The target was a bacterial thioesterase: MFDDAAYHMLYSVFGWTGSSDNENRIAWADVQHTIDYKAEVSAGDILEIEAKLTKIGNKSITIYYEMKNIGNNEVAATLQVISVLFDLQTRESVVISEDLKDLASKHFR

The starting binder was a nanobody, numbered sequentially along its chain: QVQLVESGGGLVQPGRSLRLSCAASGYTLSNSLIAWYRQAPGKQRELVASIFGNFPPYYADSVKGRFTISRDNGKNTVYLQMNSLKPEDTAVYYCNVALINYWGQGTQVTVSS

Predicted complex (target, then binder):
């Protein structure tokens, strides 16, 4: 049985990028989540999440997350998220600027 | 309308600390990629640190271990804690909301004896 708390934390943290931004005109909208559960997580385990930008497209990015159990250094779960840059007023996708691509590649490397 | 206000700069001696603040109105910072940049006289603007959600922060190599970026969502404010300041940290520091390419006015940090 997978640990539902770890799943909900992963999903909540990584799936939040676009849906709560009604105040912001331009936002990331998550269009695909792929979760892979590698190992069970017990109550009291300490988890660390690492993120890596694996792809940057014209209007999308793909970020790979890895949740590690610090106590045994094992990967507990992985998450791949594909997000599209979106104008919330026009409801159309937006081309990612070169400056934003550069910052994102450094931040999520 | 969006406003970013940097504060906390000043003149300090080498080895001292400062905490910079970037307070936002008209834009929610909690799920935004926020960056601190700096520009010294005669140099190009350079990325110092960035923060996004609960992801690990990014730091430029020149500031790793000395600077810490953080966010207070209740105050809609991003901070840059700068410890062990060096003369080469002297610059105008800018807060940037990457998604909308919006910049504050900057705050001067001068590290000198």
């Amino acid at each position: 049985m997978f640990d539902d708390a770890a799943y909900h934390m992963l999903y909540s943290v990584f799936g939040w990028t676009g849906s709560s931004d009604n105040e912001n005109r331009i936002a990331w909208a998550d269009v695909q989540h792929t979760i892979d559960y590698k190992a069970e997580v017990s109550a009291g385990d300490i988890l660390e999440i690492e993120a890596k930008l694996t792809k940057i497209g014209n209007k999308s990015i793909t970020i790979y997350y890895e949740m590690k159990n610090i106590g045994n250094n094992e990967v507990a779960a992985t998450l791949q998220v594909i997000s599209v840059l979106f104008d919330l007023q026009t409801r159309e996708s937006v081309v990612i600027s070169e400056d934003l691509k550069d910052l994102a590649s450094k931040h999520f490397r | 309308q969006v406003q970013l206000v940097e504060s906390g700069g000043g003149l300090v001696q080498p080895g001292r600390s400062l905490r910079l603040s970037c307070a936002a109105s008209g834009y929610t910072l909690s799920n935004s990629l926020i960056a601190w940049y700096r520009q010294a006289p005669g140099k190009q603007r350079e990325l110092v640190a960035s923060i996004f959600g609960n992801f690990p922060p990014y730091y430029a190599d020149s500031v790793k271990g000395r600077f810490t970026i953080s966010r207070d969502n209740g105050k809609n404010t991003v901070y840059l804690q700068m410890n062990s300041l060096k003369p080469e940290d002297t610059a105008v520091y800018y807060c940037n909301v990457a998604l909308i390419n919006y910049w504050g006015q900057g705050t001067q940090v001068t590290v000198s004896s």

Every structure and outcome described here came from computational prediction, not from measurement.

The candidate carrying S50R was predicted to underperform the starting design in binding the target. The binder's Ser50, in CDR2, had formed a hydrogen bond with His107 in a target helix. With arginine there, no reliable binding pose emerged, perhaps because so long a side chain could not fit where serine had. The starting sequence remained the working design.

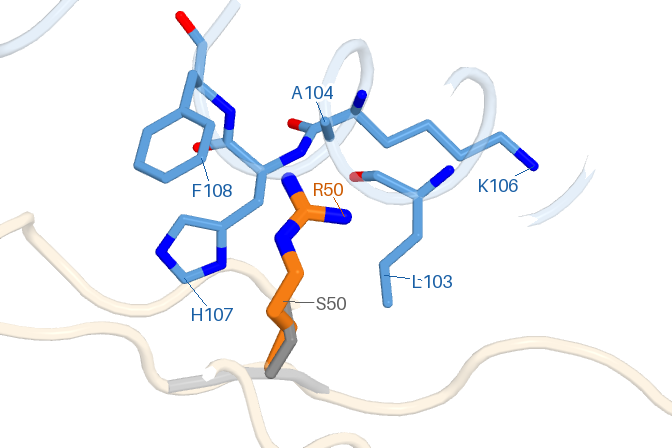
S50R laid onto the earlier design's pose near target Leu103, Lys106 and His107, with the old side chain gray, the new one orange and target residues blue. The close-ups each come from a single predicted structure, whose polar contacts are dashed; the text counts only contacts that most of the models share.

The swap I51R improved predicted affinity. This CDR2 position only grazed target His107, whether it held isoleucine or arginine, so its own contacts did not explain the gain. Elsewhere, binder Tyr27 gained a hydrogen bond to the backbone of target Ile26, binder Asn31 gained one to target Asp21, and binder Phe52 came to rest on target Trp28, while some packing against target His107 and Phe108 was lost. Arginine may have acted indirectly, by altering how the loops sat. I51R entered the working design.

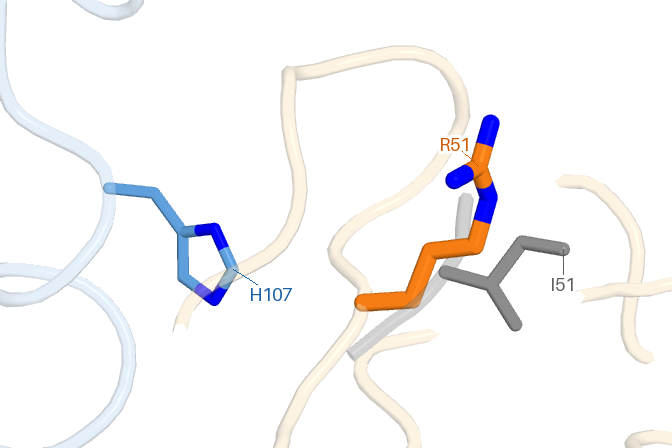
I51R beside target His107.

The S50R variant of this new working design was dropped, with far worse predicted binding. Again arginine replaced the serine that had hydrogen-bonded to target His107, and again the complex could not be modelled with confidence. The neighboring Arg51 had evidently not made position 50 any more accommodating.

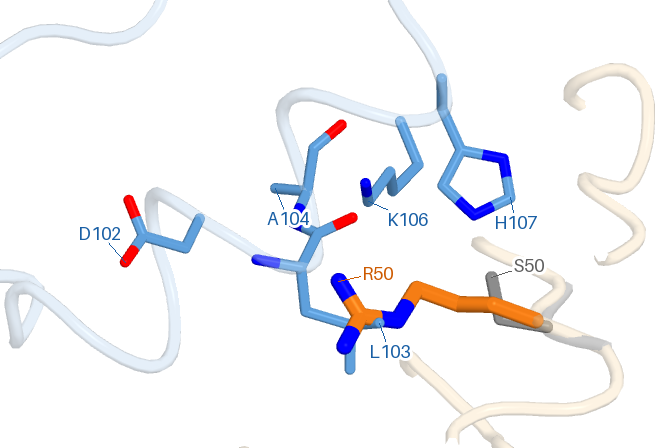
S50R laid onto the earlier design's pose near target Asp102, Leu103, Lys106 and His107.

Introducing P56S decreased the binder's predicted affinity. Serine kept the backbone hydrogen bond that this CDR2 residue made to target His107. However, the adjacent binder Phe55 lost its packing against target Trp16 and Lys52, and binder Tyr27 lost its bond to the target backbone. Proline restricts backbone rotation, so it may have been holding the loop in a useful shape. Pro56 was retained.

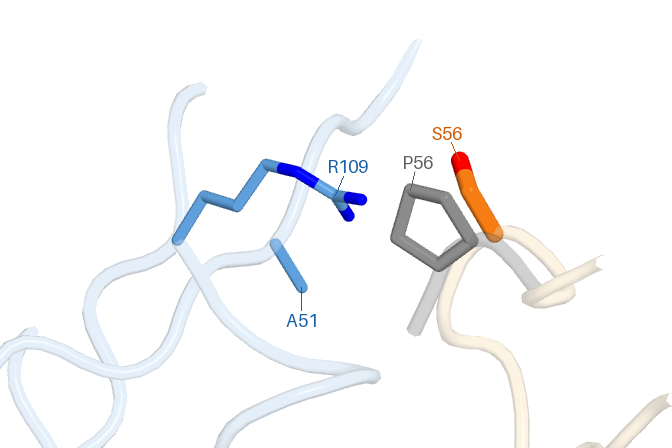
P56S with target Ala51 and Arg109.

The complex with the L99R variant was predicted to be far weaker than that of the working design. Binder Leu99, in CDR3, had lain against target Trp28 and Leu100, and the arginine version had no dependable pose. Its greater length or its positive charge may have suited this pocket poorly, and the swap was discarded.

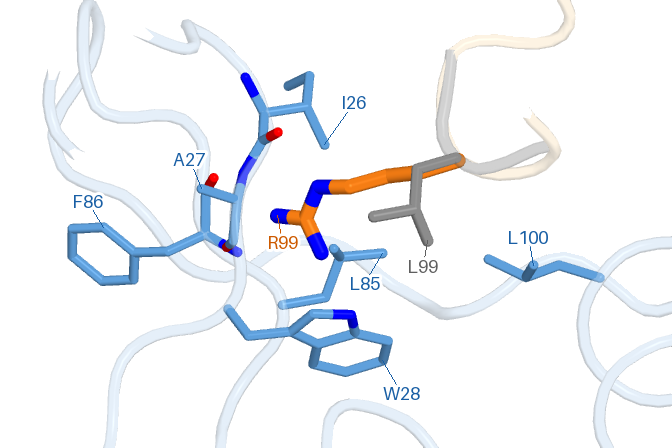
L99R laid onto the earlier design's pose near target Ile26, Trp28, Leu85 and Leu100.

With S50N, the binder fell far short of the working design in predicted binding. Asparagine can donate and accept hydrogen bonds, as serine can, yet it gave no credible pose in which to replace the bond to target His107. Polarity alone appeared insufficient, and even a modest increase in size may have been too much. Ser50 stayed.

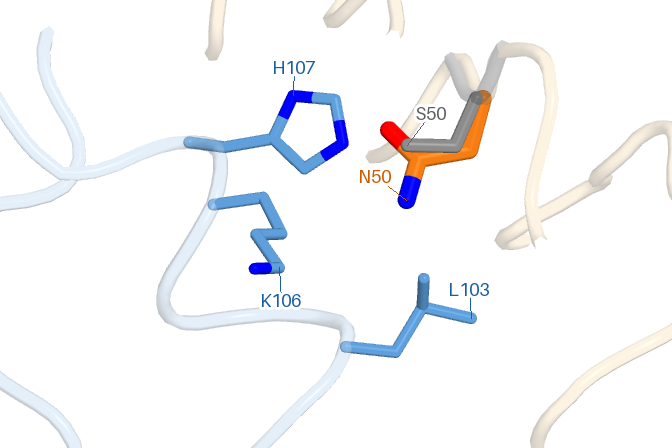
S50N laid onto the earlier design's pose near target Leu103, Lys106 and His107.

A98V weakened predicted affinity and was not kept. In CDR3, alanine had only brushed the target's helical Leu100 and Leu103, whereas valine packed against both. That closer hydrophobic contact came with losses elsewhere: binder Asn31 and Phe55 left target Trp16, and binder Tyr27 lost its bond to the backbone of target Ile26. The branched side chain may have nudged the binder away from contacts that mattered more.

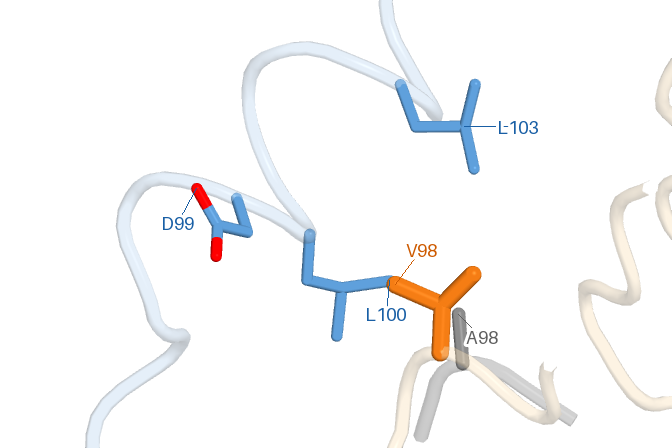
A98V with target Asp99, Leu100 and Leu103.

The F55W variant was set aside, being predicted to bind less well. Binder Phe55, in CDR2, had fitted against target Trp16 and the strand residues Ala51, Lys52, Leu53 and Ile63. Tryptophan kept Ala51 but otherwise lay against target His107 and Phe108, and the binder's pose shifted. Other binder residues also gained packing there, while CDR1 lost its hydrogen bonds to target Ile26 and Asp21. The larger ring system probably did not fit the original site.

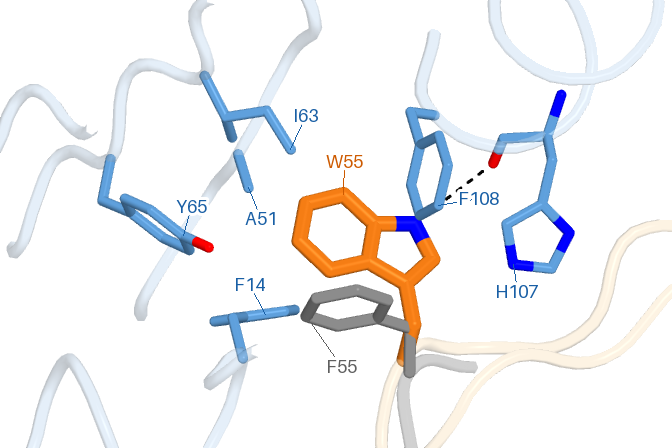
F55W, with the old binder laid onto the new pose, near target Ala51, Ile63, Tyr65, His107 and Phe108.

Introducing Y27A sharply decreased predicted affinity. Binder Tyr27, in CDR1, had leaned on Asn24 in a target loop and hydrogen-bonded to the backbone of target Ile26. Alanine has neither the ring nor the hydroxyl for these roles, and no trustworthy pose was found. The tyrosine, which seemed to anchor this edge of the interface, was kept.

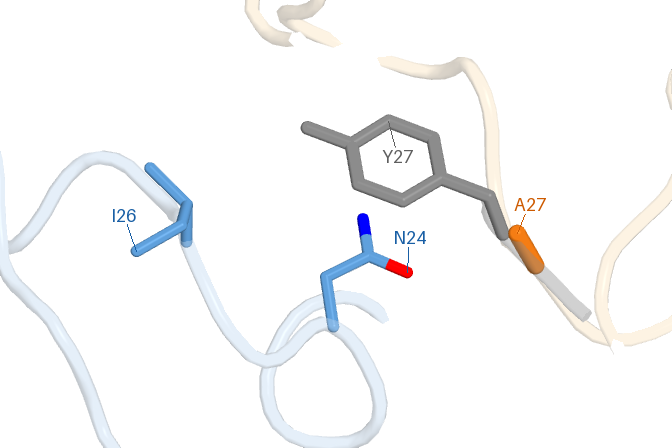
Y27A laid onto the earlier design's pose near target Asn24 and Ile26.

The I100L variant was predicted to bind far less tightly than the working design and was rejected. Binder Ile100, in CDR3, had packed against Ile26 on a target strand, but leucine left the pose uncertain. The two side chains are similar in size and hydrophobicity and differ in where they branch. Shape or backbone preference may therefore have mattered, although that contact hardly explained so large a loss.

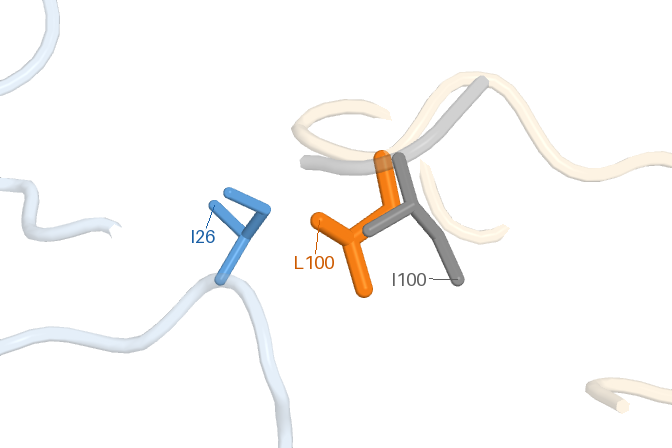
I100L laid onto the earlier design's pose near target Ile26.

The binder carrying G26A underperformed the working design in predicted binding. Neither residue at this CDR1 position touched the target consistently. Nevertheless, the hydrogen bonds from binder Tyr27 and Asn31 to target Ile26 and Asp21 disappeared, as did the packing of binder Phe55 on target Trp16. Glycine permits backbone angles that alanine disfavors, and the loop may have needed them. Gly26 remained.

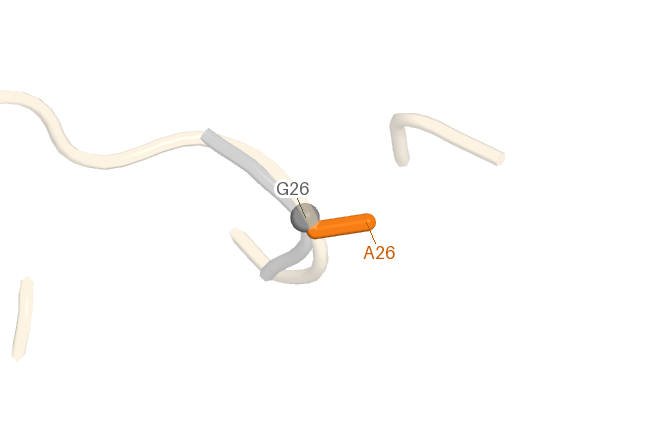
G26A, with no target residue close enough to be drawn.

S50Y greatly weakened predicted affinity and was discarded. Tyrosine retained a hydroxyl, but at the end of a bulky ring, far from where serine had presented one to target His107. No convincing pose resulted. Arginine, asparagine and tyrosine differ in chemistry but are all larger than serine, suggesting that space against the target helix was the constraint.

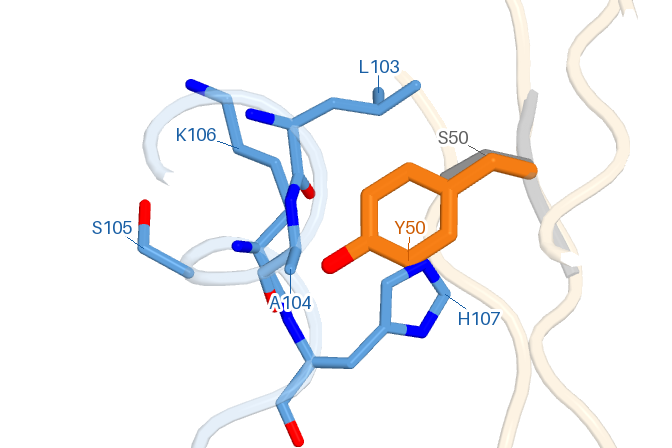
S50Y laid onto the earlier design's pose near target Leu103, Ala104, Lys106 and His107.

The N31V variant was dropped for much poorer predicted binding. Binder Asn31, in CDR1, had nestled against target Trp16 and Asp21, hydrogen-bonding to the backbone of the former and to the latter. Valine's side chain can make no hydrogen bonds, and the binder could no longer be placed with confidence. A branched, nonpolar group was probably a poor partner for these polar atoms.

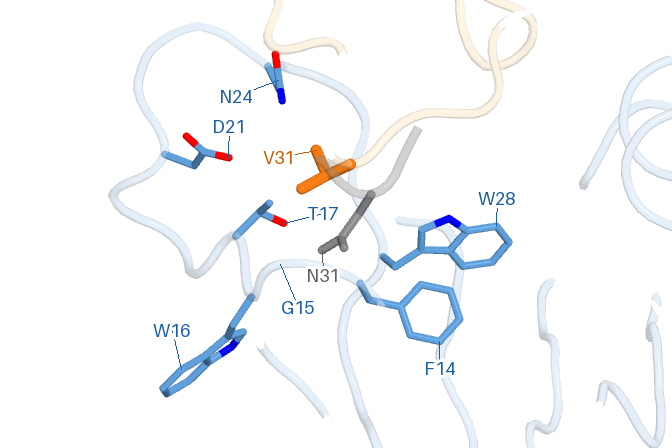
N31V near target Trp16, Thr17, Asp21 and Asn24.

Introducing R51H decreased predicted affinity. Histidine, like arginine, made only glancing contact with target His107. Binder Leu33 and Phe52 regained their packing on target His107 and Phe108, respectively, while the CDR1 hydrogen bonds to target Ile26 and Asp21 were lost. This partly reversed the changes seen with I51R, supporting an indirect role for position 51. Arginine was retained.

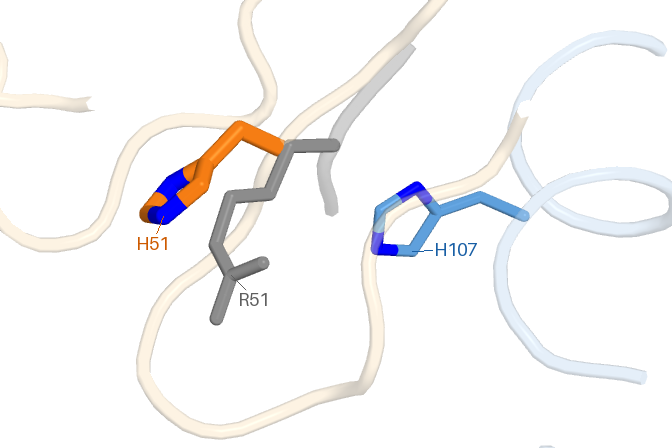
R51H beside target His107.

The complex with the G53F variant was predicted to be tighter than that of the working design. Binder Gly53, in CDR2, had scarcely reached target Trp16, whereas phenylalanine packed against Trp28, Ile61 and Ile63 on the target's strands. Binder Phe55 also gained contact with target His107. Binder Asn31 and Phe52 lost their packing on target Trp16, and Asn31 its bond to target Asp21, but covering a hydrophobic patch with an aromatic ring apparently outweighed those losses. G53F joined I51R in the working design.

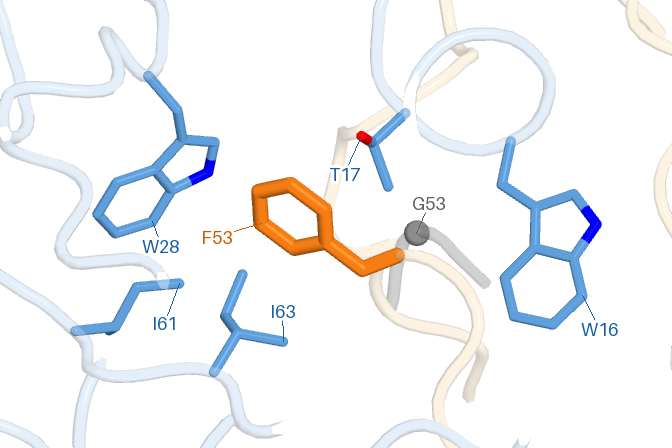
G53F with target Trp16, Trp28, Ile61 and Ile63.

The binder carrying L99E far outperformed the working design in predicted binding. Binder Leu99 had been resting on target Trp28, Leu85 and Leu100. Glutamate gave up Leu100, kept the other packing and added a hydrogen bond to Trp28. Its carboxylate can accept a bond from the tryptophan ring's NH, which neither leucine nor arginine can do. This offered a plausible reason why the two charged swaps fared so differently, although arginine had been tried before G53F. L99E was carried forward.

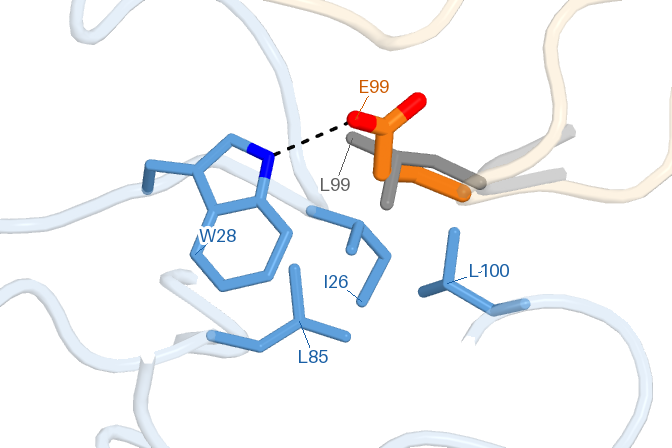
L99E with target Ile26, Trp28, Leu85 and Leu100.

F52L weakened predicted affinity. Binder Phe52, in CDR2, had bridged the target's strands and helix, touching Trp28, Leu53, Ile61, Ala104 and His107. Leucine reached only His107, and binder Phe55 lost its own contact with that residue. New packing by binder Ala35 and Ser50 on target Leu103 did not compensate. The broad ring seemed necessary to span the site, so Phe52 stayed.

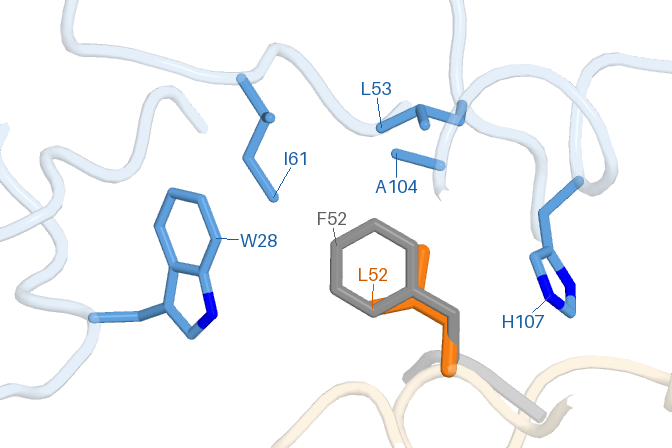
F52L with target Trp28, Leu53, Ile61, Ala104 and His107.

The F55L variant brought no clear gain or loss in predicted binding. Leucine preserved the packing against target Ala51, Lys52, Leu53 and Ile63, although it no longer reached target His107, and binder Phe52 lost contact with target Leu53. Together with the earlier tryptophan result, this suggested that position 55 needed a hydrophobic group of moderate size, not necessarily a ring. The working design was left unchanged.

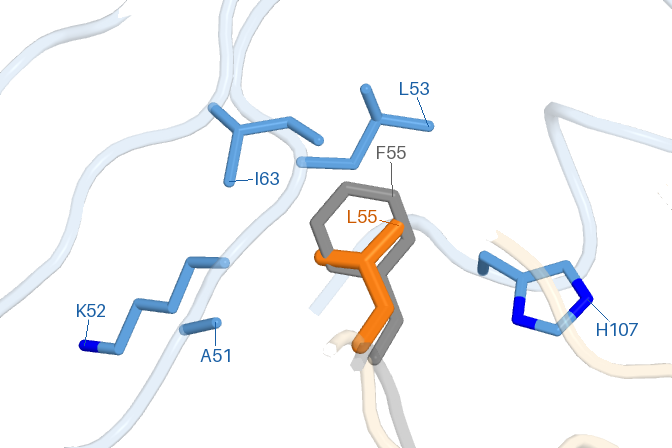
F55L with target Ala51, Lys52, Leu53, Ile63 and His107.

The best design overall carried I51R/G53F/L99E. It had a confidently modelled interface and was predicted to bind far better than the starting nanobody.

Its sequence was: QVQLVESGGGLVQPGRSLRLSCAASGYTLSNSLIAWYRQAPGKQRELVASRFFNFPPYYADSVKGRFTISRDNGKNTVYLQMNSLKPEDTAVYYCNVAEINYWGQGTQVTVSS

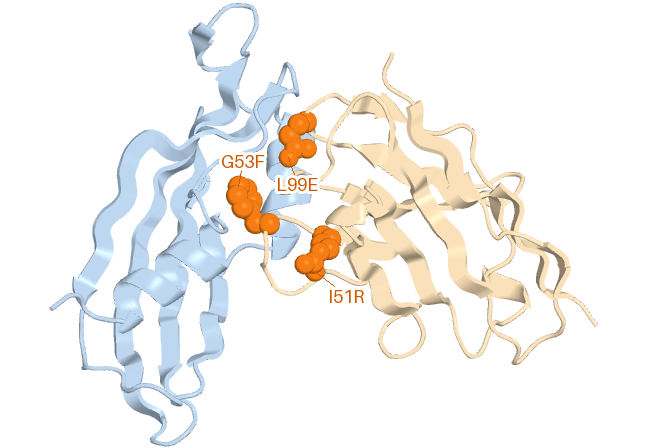
The whole final complex, with the target pale blue, the binder pale orange and the side chains that differ from the start shown as orange spheres.

For this target, the predictions favored a hydrophobic CDR2 laid across the strands and adjoining helix. Phenylalanines at binder positions 52 and 53 covered target Trp28 and Ile61, while phenylalanine or leucine at 55 served the patch around target Leu53 and Ile63. In CDR3, the preferred residues were a hydrogen-bond-accepting glutamate at 99, facing target Trp28, and isoleucine at 100, against target Ile26. Along the helix, the small Ser50 and the backbone of Pro56 bonded to target His107, with binder Leu33, Leu47 and Tyr58 adding packing that was not tested by swaps. In CDR1, Tyr27 and Thr28 held the target region from Asp21 to Ile26. Gly26 and Arg51 of the binder were favored despite little direct contact.

The predictions argued against enlarging binder positions 50 and 98, placing tryptophan at 55 or arginine at 99, removing the rings at 27 and 52, or replacing Gly26 or Pro56. Valine at 31 was also disfavored, at least before Phe53 was present, and even leucine was a poor substitute for Ile100. Added bulk helped where it reached the hydrophobic strand surface beside target Trp28, but was disfavored where it pressed toward the helix.